Engineer: The target is a bacterial LSM domain-containing protein: MTMETNEEMTRQISYYKDNNIAVHVEKNNGRFYNGLILEFQGDMIILDDEKLGPIPIYFLEIKFIEKRQNVKDR

The starting binder is a nanobody, numbered sequentially along its chain: QWQLVESGGGLVQAGGSLRLSCTASGFTVSDVRMGWYRQTAGNEREWVALITPDGITIYADSVKGRFTISRDNAKNTVYLQMNSLKPEDTAVYYCTALEETDDGPDLQYWGQGTPVTVSS

Here is the predicted structure of the unmutated complex.
Amino acid sequence: MTMETNEEMTRQISYYKDNNIAVHVEKNNGRFYNGLILEFQGDMIILDDEKLGPIPIYFLEIKFIEKRQNVKDR
Amino acid sequence: QWQLVESGGGLVQAGGSLRLSCTASGFTVSDVRMGWYRQTAGNEREWVALITPDGITIYADSVKGRFTISRDNAKNTVYLQMNSLKPEDTAVYYCTALEETDDGPDLQYWGQGTPVTVSS
């Protein structure tokens, strides 16, 4: 993870967390998680996943993070 | 194979303290996210405190400053120190462990629960 990439992800995560925006996170291993960001500490977030509750996700594990599309709006 | 056994619950007066213990078998507590949930009658289980493999602790807002999660890797045990207890802390407390799987959904394991009653 480069310093510039880490800085950009930090800004995205801070925005999502501060605005209580639910996110969709894909890890490099292909797993997906969905929920609110509860904590942001260094190079890790705690995501309150809809199924598992709070789980740690490290920046190096994240392939991408994006705003969760509201499936109820379909 | 994965087992969690909670102990330490009981009846305590408001303002008092209790320490809950959770001893694990079948896995090493420092390898997985461990934690404590609680459940009041008629409600879903809610998380209270969690500890990551790296030792990062996270607390629900309702317990911050009063509860402390910790672990003793030599005893393969996780603790919840509960101070300044309030009647609203009355619940059944469950220890939990998260197994990340490669091919299926991540699995959450639960102990049997240890009841805590805080009297006013």

Analyst: All structures and binding effects here are computed rather than measured.

Engineer: The first round makes Glu100→Gln and Asp106→Tyr in the binder's CDR3. What happens?

Analyst: Predicted binding is about the same, so the start remains the working design. Tyr106 reaches further than aspartate, lying against the target's Tyr33, Leu52 and Ile55 and hydrogen bonding to its Lys27 and Pro56 backbone. However, the aspartate's hydrogen bond to target Tyr33 goes, and position 100 trades a salt bridge with target Lys27 for a hydrogen bond to Glu61. Gains and losses may cancel.

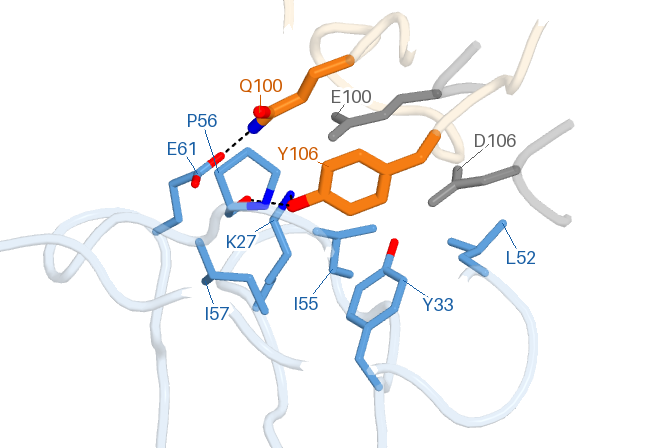
Asp106→Tyr and Glu100→Gln, with old side chains gray, new ones orange and target residues blue, including Lys27, Tyr33 and Glu61. Dashes in these pictures mark polar contacts in a single prediction; the discussion ignores those that don't recur across predictions.

Engineer: What about Thr52→Met in CDR2, with Asp103→Ser and Pro105→Glu in CDR3?

Analyst: Predicted affinity increases, and this becomes the working design. Threonine met only the target's Pro56, while the longer methionine also reaches Ile46 and Pro54. Glu105 makes a backbone hydrogen bond to target Arg31, and position 103 still has no lasting contact. Fuller coverage of the nonpolar patch may outweigh the hydrogen bond lost between binder Asp54 and target Tyr58, though no substitution is isolated.

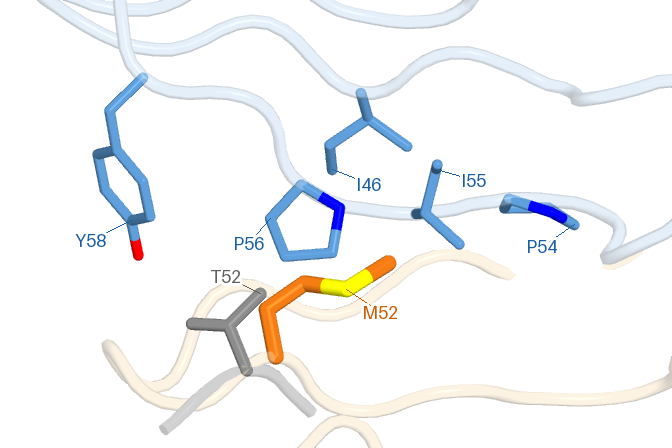
Thr52→Met beside target Ile46, Pro54 and Pro56.

Engineer: And Ile58→Asn in CDR2 with Glu100→Leu?

Analyst: Predicted binding is far weaker, and the binder cannot be placed reliably. In the working design, Ile58 rests against the target's Leu38 and Pro54, and Glu100 forms salt bridges with its Lys27 and Arg31. Making a nonpolar contact polar while removing that charge plausibly undermines both sites.

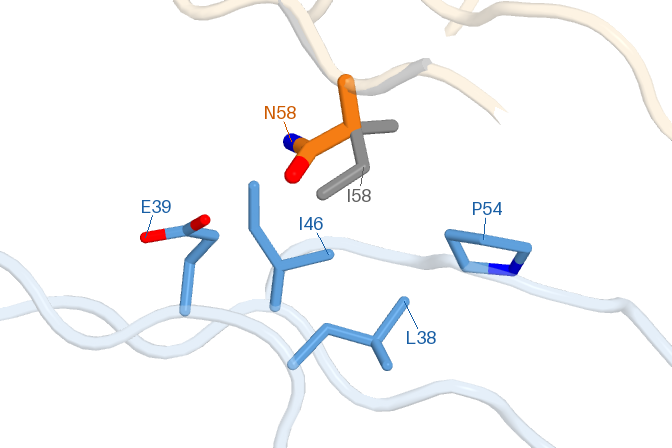
Ile58→Asn laid onto the earlier design's pose, near target Leu38, Glu39, Ile46 and Pro54.

Engineer: How does Arg33→Ser in CDR1 fare with Glu100→Arg?

Analyst: This variant is expected to be a weaker binder. Arg33 hydrogen bonded to the target backbone at Leu52 and Pro54, whereas the short serine only grazes Pro56. Arg100 gains a salt bridge with target Glu61 and a hydrogen bond to the Pro56 backbone, but sits near the positive Lys27. With opposite target charges so close together, either charge at position 100 probably meets some repulsion.

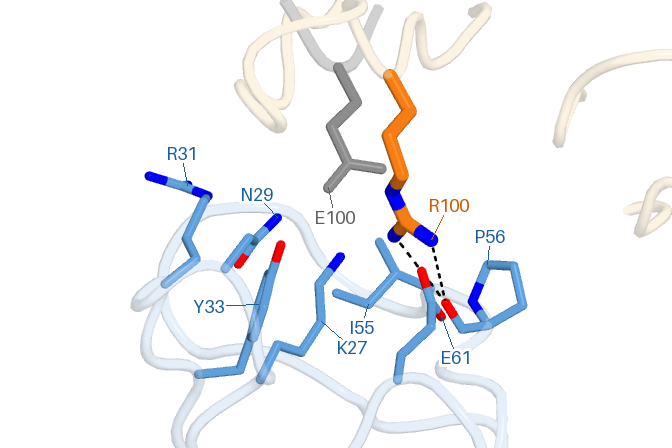
Glu100→Arg among target Lys27, Arg31, Pro56 and Glu61.

Engineer: What if those positions take Arg33→Gln and Glu100→Asp?

Analyst: Predicted affinity decreases sharply, leaving no trustworthy bound arrangement. Both side chains are shorter, so they may fall short of the target backbone that Arg33 held and the positive residues that Glu100 paired with.

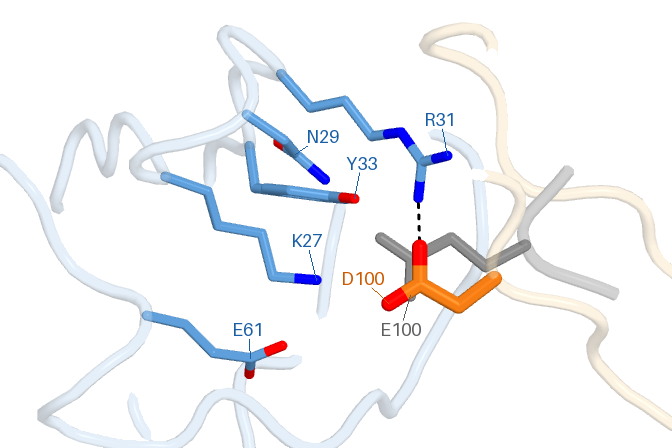
Glu100→Asp with target Lys27, Arg31 and Glu61.

Engineer: What comes of Leu50→Phe and Met52→Leu in CDR2, plus Gly104→Glu in CDR3?

Analyst: The modelled interface deteriorates. Phe50 extends position 50's reach from target Pro54 to Ile46 and Pro56 as well, while the binder's Leu52 leaves Ile46 and Pro54 for the target's Met44 and Tyr58. Glu104 loses the glycine's backbone hydrogen bond to target Arg31, though binder Thr101 picks one up. The ring may crowd its neighbour, or the loop may need glycine's flexibility.

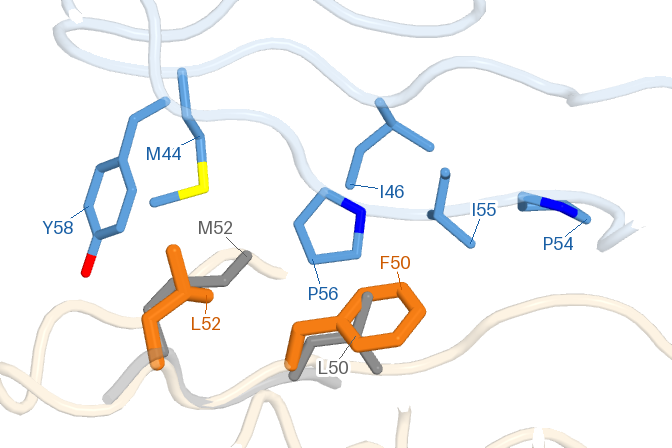
Met52→Leu and Leu50→Phe, with the old binder laid onto the new pose, near target Met44, Ile46, Pro54 and Pro56.

Engineer: And Leu50→Tyr together with Met52→Tyr?

Analyst: The pair is predicted to diminish binding greatly, and no dependable placement emerges. Leu50 and Met52 both lie against target Pro54, so two rigid rings with polar tips may be too much for that shared nonpolar space.

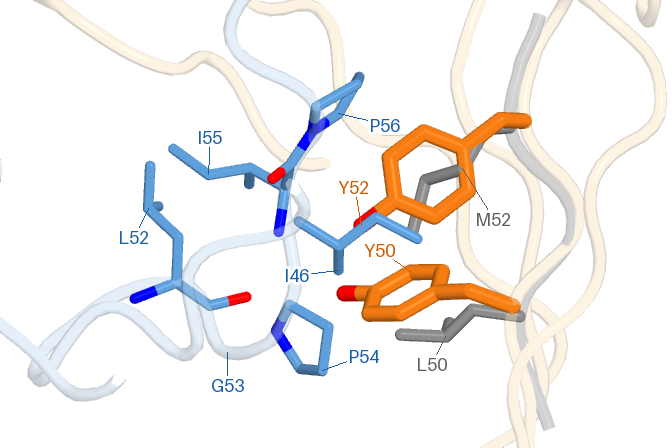
Met52→Tyr and Leu50→Tyr laid onto the earlier design's pose, by target Ile46, Pro54 and Pro56.

Engineer: The next round pairs Arg33→Met with Asp106→Tyr. What is the result?

Analyst: Predicted binding is stronger, and both substitutions enter the working design. The binder shifts, and Met33 rests on the target's Pro54 and Pro56 in place of arginine's hydrogen bonds to the backbone. Tyr106 gives up the aspartate's salt bridge with target Arg31, but covers Tyr33, Leu52 and Ile55 and hydrogen bonds to Lys27 and the Pro56 backbone. The same tyrosine brought no net gain in the first round, so its company seems to matter, whether that is Met33, the retained Glu100 or the second round's changes.

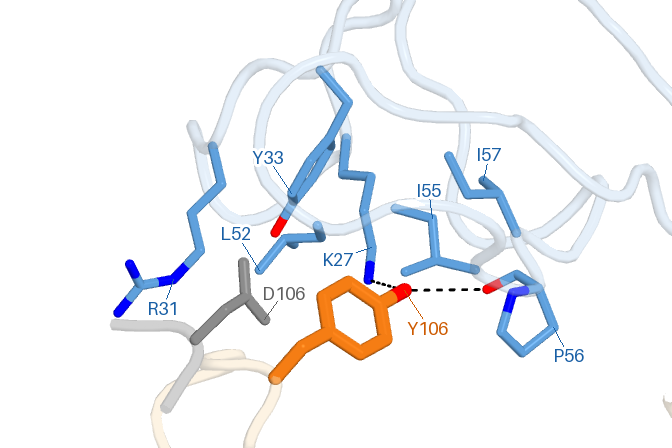
Asp106→Tyr among target Lys27, Arg31, Tyr33, Leu52, Ile55 and Pro56.

Engineer: What do Met33→Gly and Tyr106→Asn do?

Analyst: They give a far weaker predicted binder, with no reliable position on the target. Glycine has no side chain to cover the target's prolines, and asparagine lacks tyrosine's broad ring and reach, so much of the nonpolar contact is presumably lost.

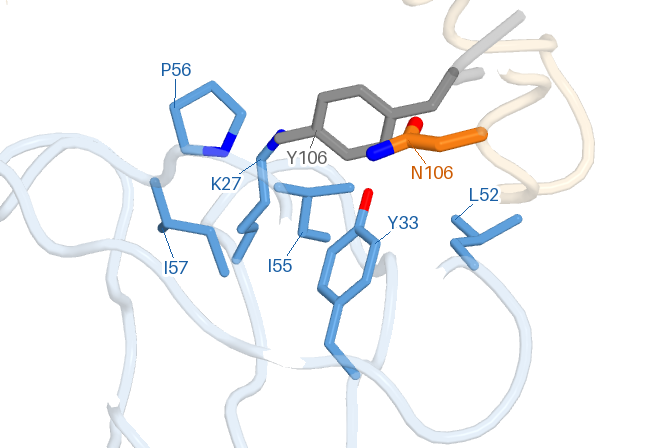
Tyr106→Asn with target Lys27, Tyr33, Leu52 and Ile55.

Engineer: How about Pro53→Ile in CDR2, with Ser103→Glu and Tyr106→Trp?

Analyst: Predicted affinity decreases. Position 53 loses a marginal contact with target Tyr58, and position 103 keeps a backbone hydrogen bond to target Arg31. Trp106 still covers the nonpolar patch, but hydrogen bonds to the target's Tyr33 instead of its Lys27 and Pro56 backbone. Tyrosine's particular polar links may be worth more than a larger ring.

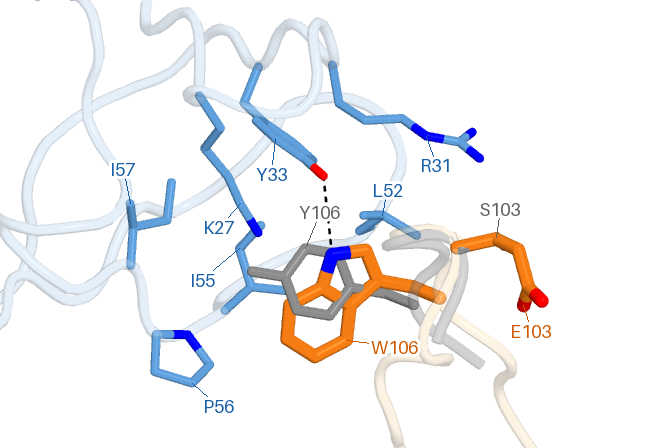
Tyr106→Trp and Ser103→Glu near target Lys27, Arg31, Tyr33 and Pro56.

Engineer: And Glu100→Asn with Tyr106→Ile?

Analyst: Predicted binding is weaker. Asn100 only brushes target Lys27, where glutamate formed a salt bridge. Ile106 stays against the target's Tyr33, Leu52 and Ile55, but its side chain cannot hydrogen bond. Both substitutions loosen the hold on Lys27, a likely source of the loss.

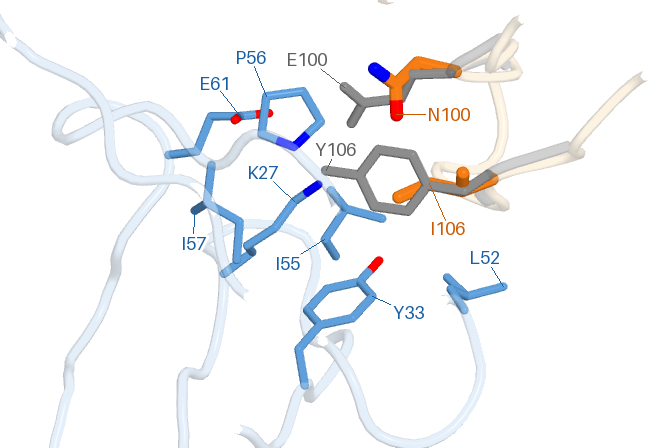
Tyr106→Ile and Glu100→Asn beside target Lys27, Tyr33, Ile55 and Glu61.

Engineer: What happens with Met52→Val and Glu105→Asp?

Analyst: These are predicted to boost binding, and the working design takes both. The compact Val52 keeps methionine's contacts with target Met44 and Ile46. Asp105 forms a salt bridge with target Arg31, which glutamate was only skimming. The binder's Ser103 and Gly104 also gain backbone hydrogen bonds to target Asn29 and Lys27, respectively. The shorter acid may seat CDR3 more snugly, although valine could contribute too.

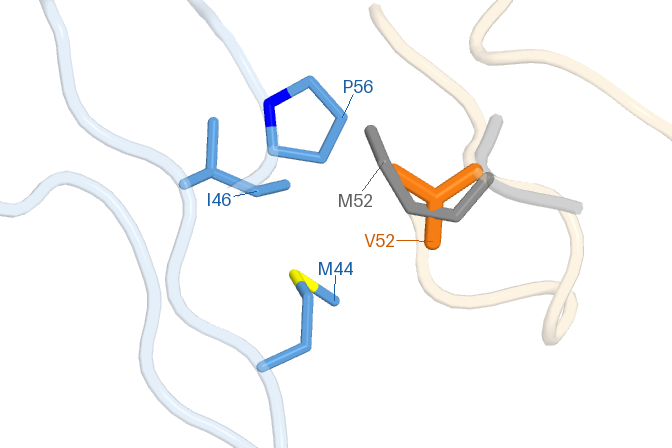
Met52→Val beside target Met44, Ile46 and Pro56.

Engineer: How do Ile58→Arg and Tyr106→Leu compare?

Analyst: The modelled interface deteriorates severely. The binder shifts, with Arg58 still against target Glu39 but meeting Met44 instead of Ile46, which binder Val52 also loses. Leu106 keeps most of tyrosine's nonpolar contacts but none of its hydrogen bonds, and CDR3's backbone links to target Asn29 and Lys27 disappear. Both loops appear to be unsettled.

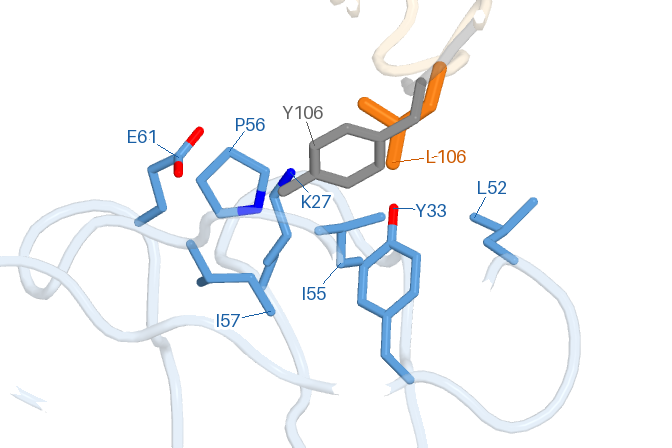
Tyr106→Leu with target Lys27, Tyr33, Leu52 and Ile55.

Engineer: What about Leu50→Phe with Tyr106→Phe?

Analyst: The result is expected to be a weaker binder. Phe50 meets target Pro54 just as leucine did. Phe106 preserves the ring's nonpolar contacts, but without the hydroxyl it loses the hydrogen bonds to target Lys27 and the Pro56 backbone. CDR3's backbone links to Asn29 and Lys27 go too. This suggests the hydroxyl matters, though Phe50 also appeared in an earlier setback and may share responsibility.

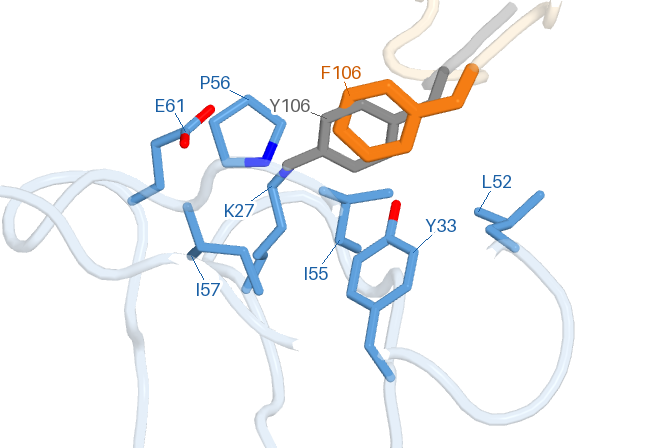
Tyr106→Phe near target Lys27, Tyr33, Ile55 and Pro56.

Engineer: And Glu100→Asp, Ser103→Tyr and Asp105→His, all in CDR3?

Analyst: Predicted affinity decreases steeply. Asp100 retains the salt bridge with target Lys27, but His105 loses the one with Arg31. Tyr103 gives up the backbone hydrogen bond to target Asn29, and binder Gly104 loses its own to Lys27. The loop probably fits this polar area less well.

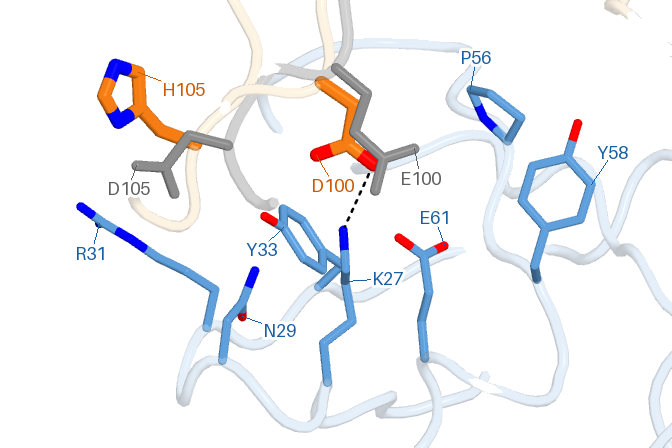
Glu100→Asp and Asp105→His among target Lys27, Asn29, Arg31 and Glu61.

Engineer: What follows from Met33→Tyr and Ile58→Thr?

Analyst: Predicted binding is much weaker. The binder's Tyr33 touches target Pro56 but misses Pro54, while Thr58 keeps isoleucine's target partners, Glu39 and Ile46. Nearby, binder Leu50 and Val52 lose target Pro54 and Ile46, respectively. The nonpolar fit seems to loosen beyond the substituted positions.

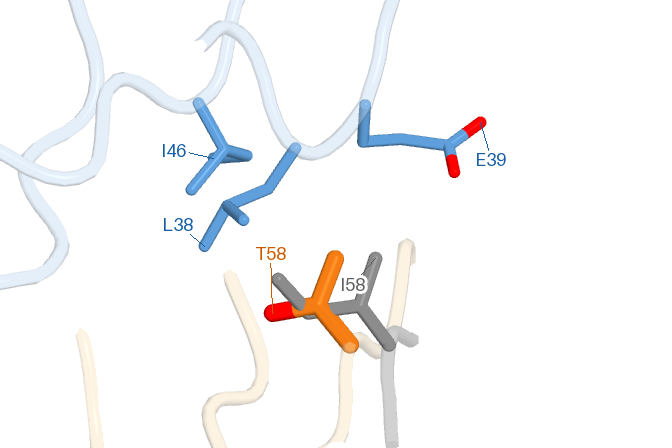
Ile58→Thr beside target Leu38, Glu39 and Ile46.

Engineer: How do Glu100→Tyr and Gln108→Phe in CDR3 fare?

Analyst: They are predicted to diminish binding. Phe108 settles against target Leu52 and Ile55, where glutamine made little contact, and Tyr100 hydrogen bonds to target Lys27 and Glu61. However, the salt bridge with Lys27 is gone, along with CDR3's backbone links to Asn29 and Lys27. The added nonpolar contact apparently fails to compensate.

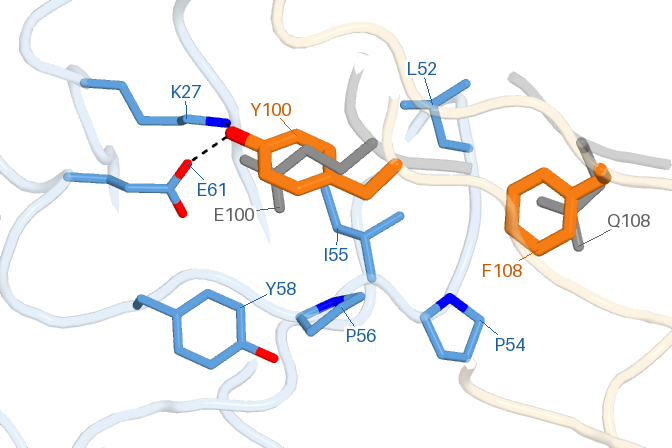
Glu100→Tyr and Gln108→Phe with target Lys27, Leu52, Ile55 and Glu61.

Engineer: And Met33→Ile, Ile58→Leu and Tyr106→Gly?

Analyst: This is expected to be a far weaker binder, and its placement is uncertain. Glycine removes the ring and hydroxyl that tied position 106 to the target, a plausible main cause. The other substitutions stay nonpolar, but their altered shapes could also disturb contacts with the target's prolines and Ile46.

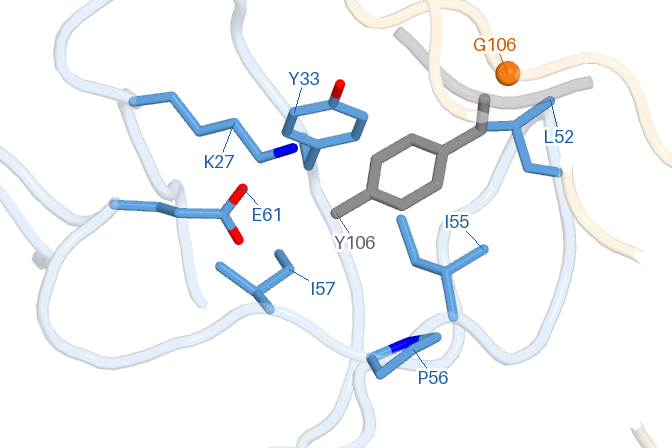
Tyr106→Gly with target Lys27, Tyr33, Leu52, Ile55 and Pro56.

Engineer: Which design is best overall?

Analyst: It is the working design from the twelfth round, which differs from the start by Arg33→Met, Thr52→Val, Asp103→Ser, Pro105→Asp and Asp106→Tyr. Its predicted binding is far stronger than the start's, and its interface is modelled with confidence.

Its sequence is: QWQLVESGGGLVQAGGSLRLSCTASGFTVSDVMMGWYRQTAGNEREWVALIVPDGITIYADSVKGRFTISRDNAKNTVYLQMNSLKPEDTAVYYCTALEETDSGDYLQYWGQGTPVTVSS

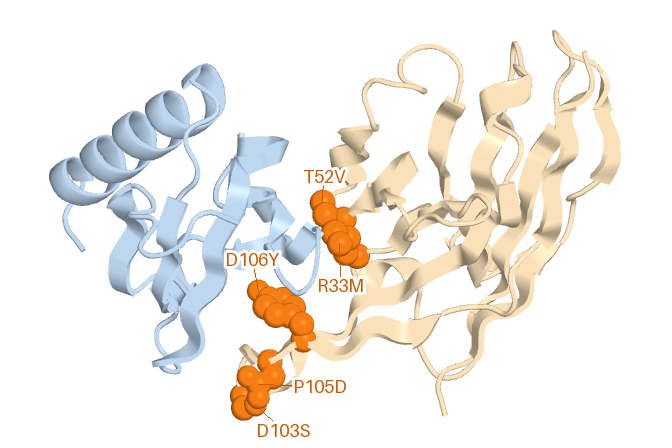
The whole final complex, with the target pale blue, the binder pale orange and the side chains that differ from the start as orange spheres.

Engineer: So what does this target want from a binder?

Analyst: Substitutions always came in groups, so each position's preference is an inference. Over the target's nonpolar surface, the predictions favor moderately sized, nonaromatic side chains: binder Met33 on Pro54 and Pro56, Leu50 on Pro54, Val52 on Met44 and Ile46, and Ile58 on Ile46. The binder's unchanged Trp47 and Leu98 complete that cover.

At binder position 106 they favor tyrosine, whose ring covers target Tyr33, Leu52, Ile55 and Pro56 while its hydroxyl reaches Lys27 and the Pro56 backbone. Around it they favor acids, with Glu100 facing target Lys27 and Asp105 facing target Arg31, and the small Ser103 and Gly104, which make backbone hydrogen bonds.

The predictions argue against aromatic rings at binder position 50, replacing Ile58, shrinking position 33 to serine or glycine, and giving up Tyr106's hydrogen bonds or CDR3's salt bridges, even in exchange for more nonpolar contact.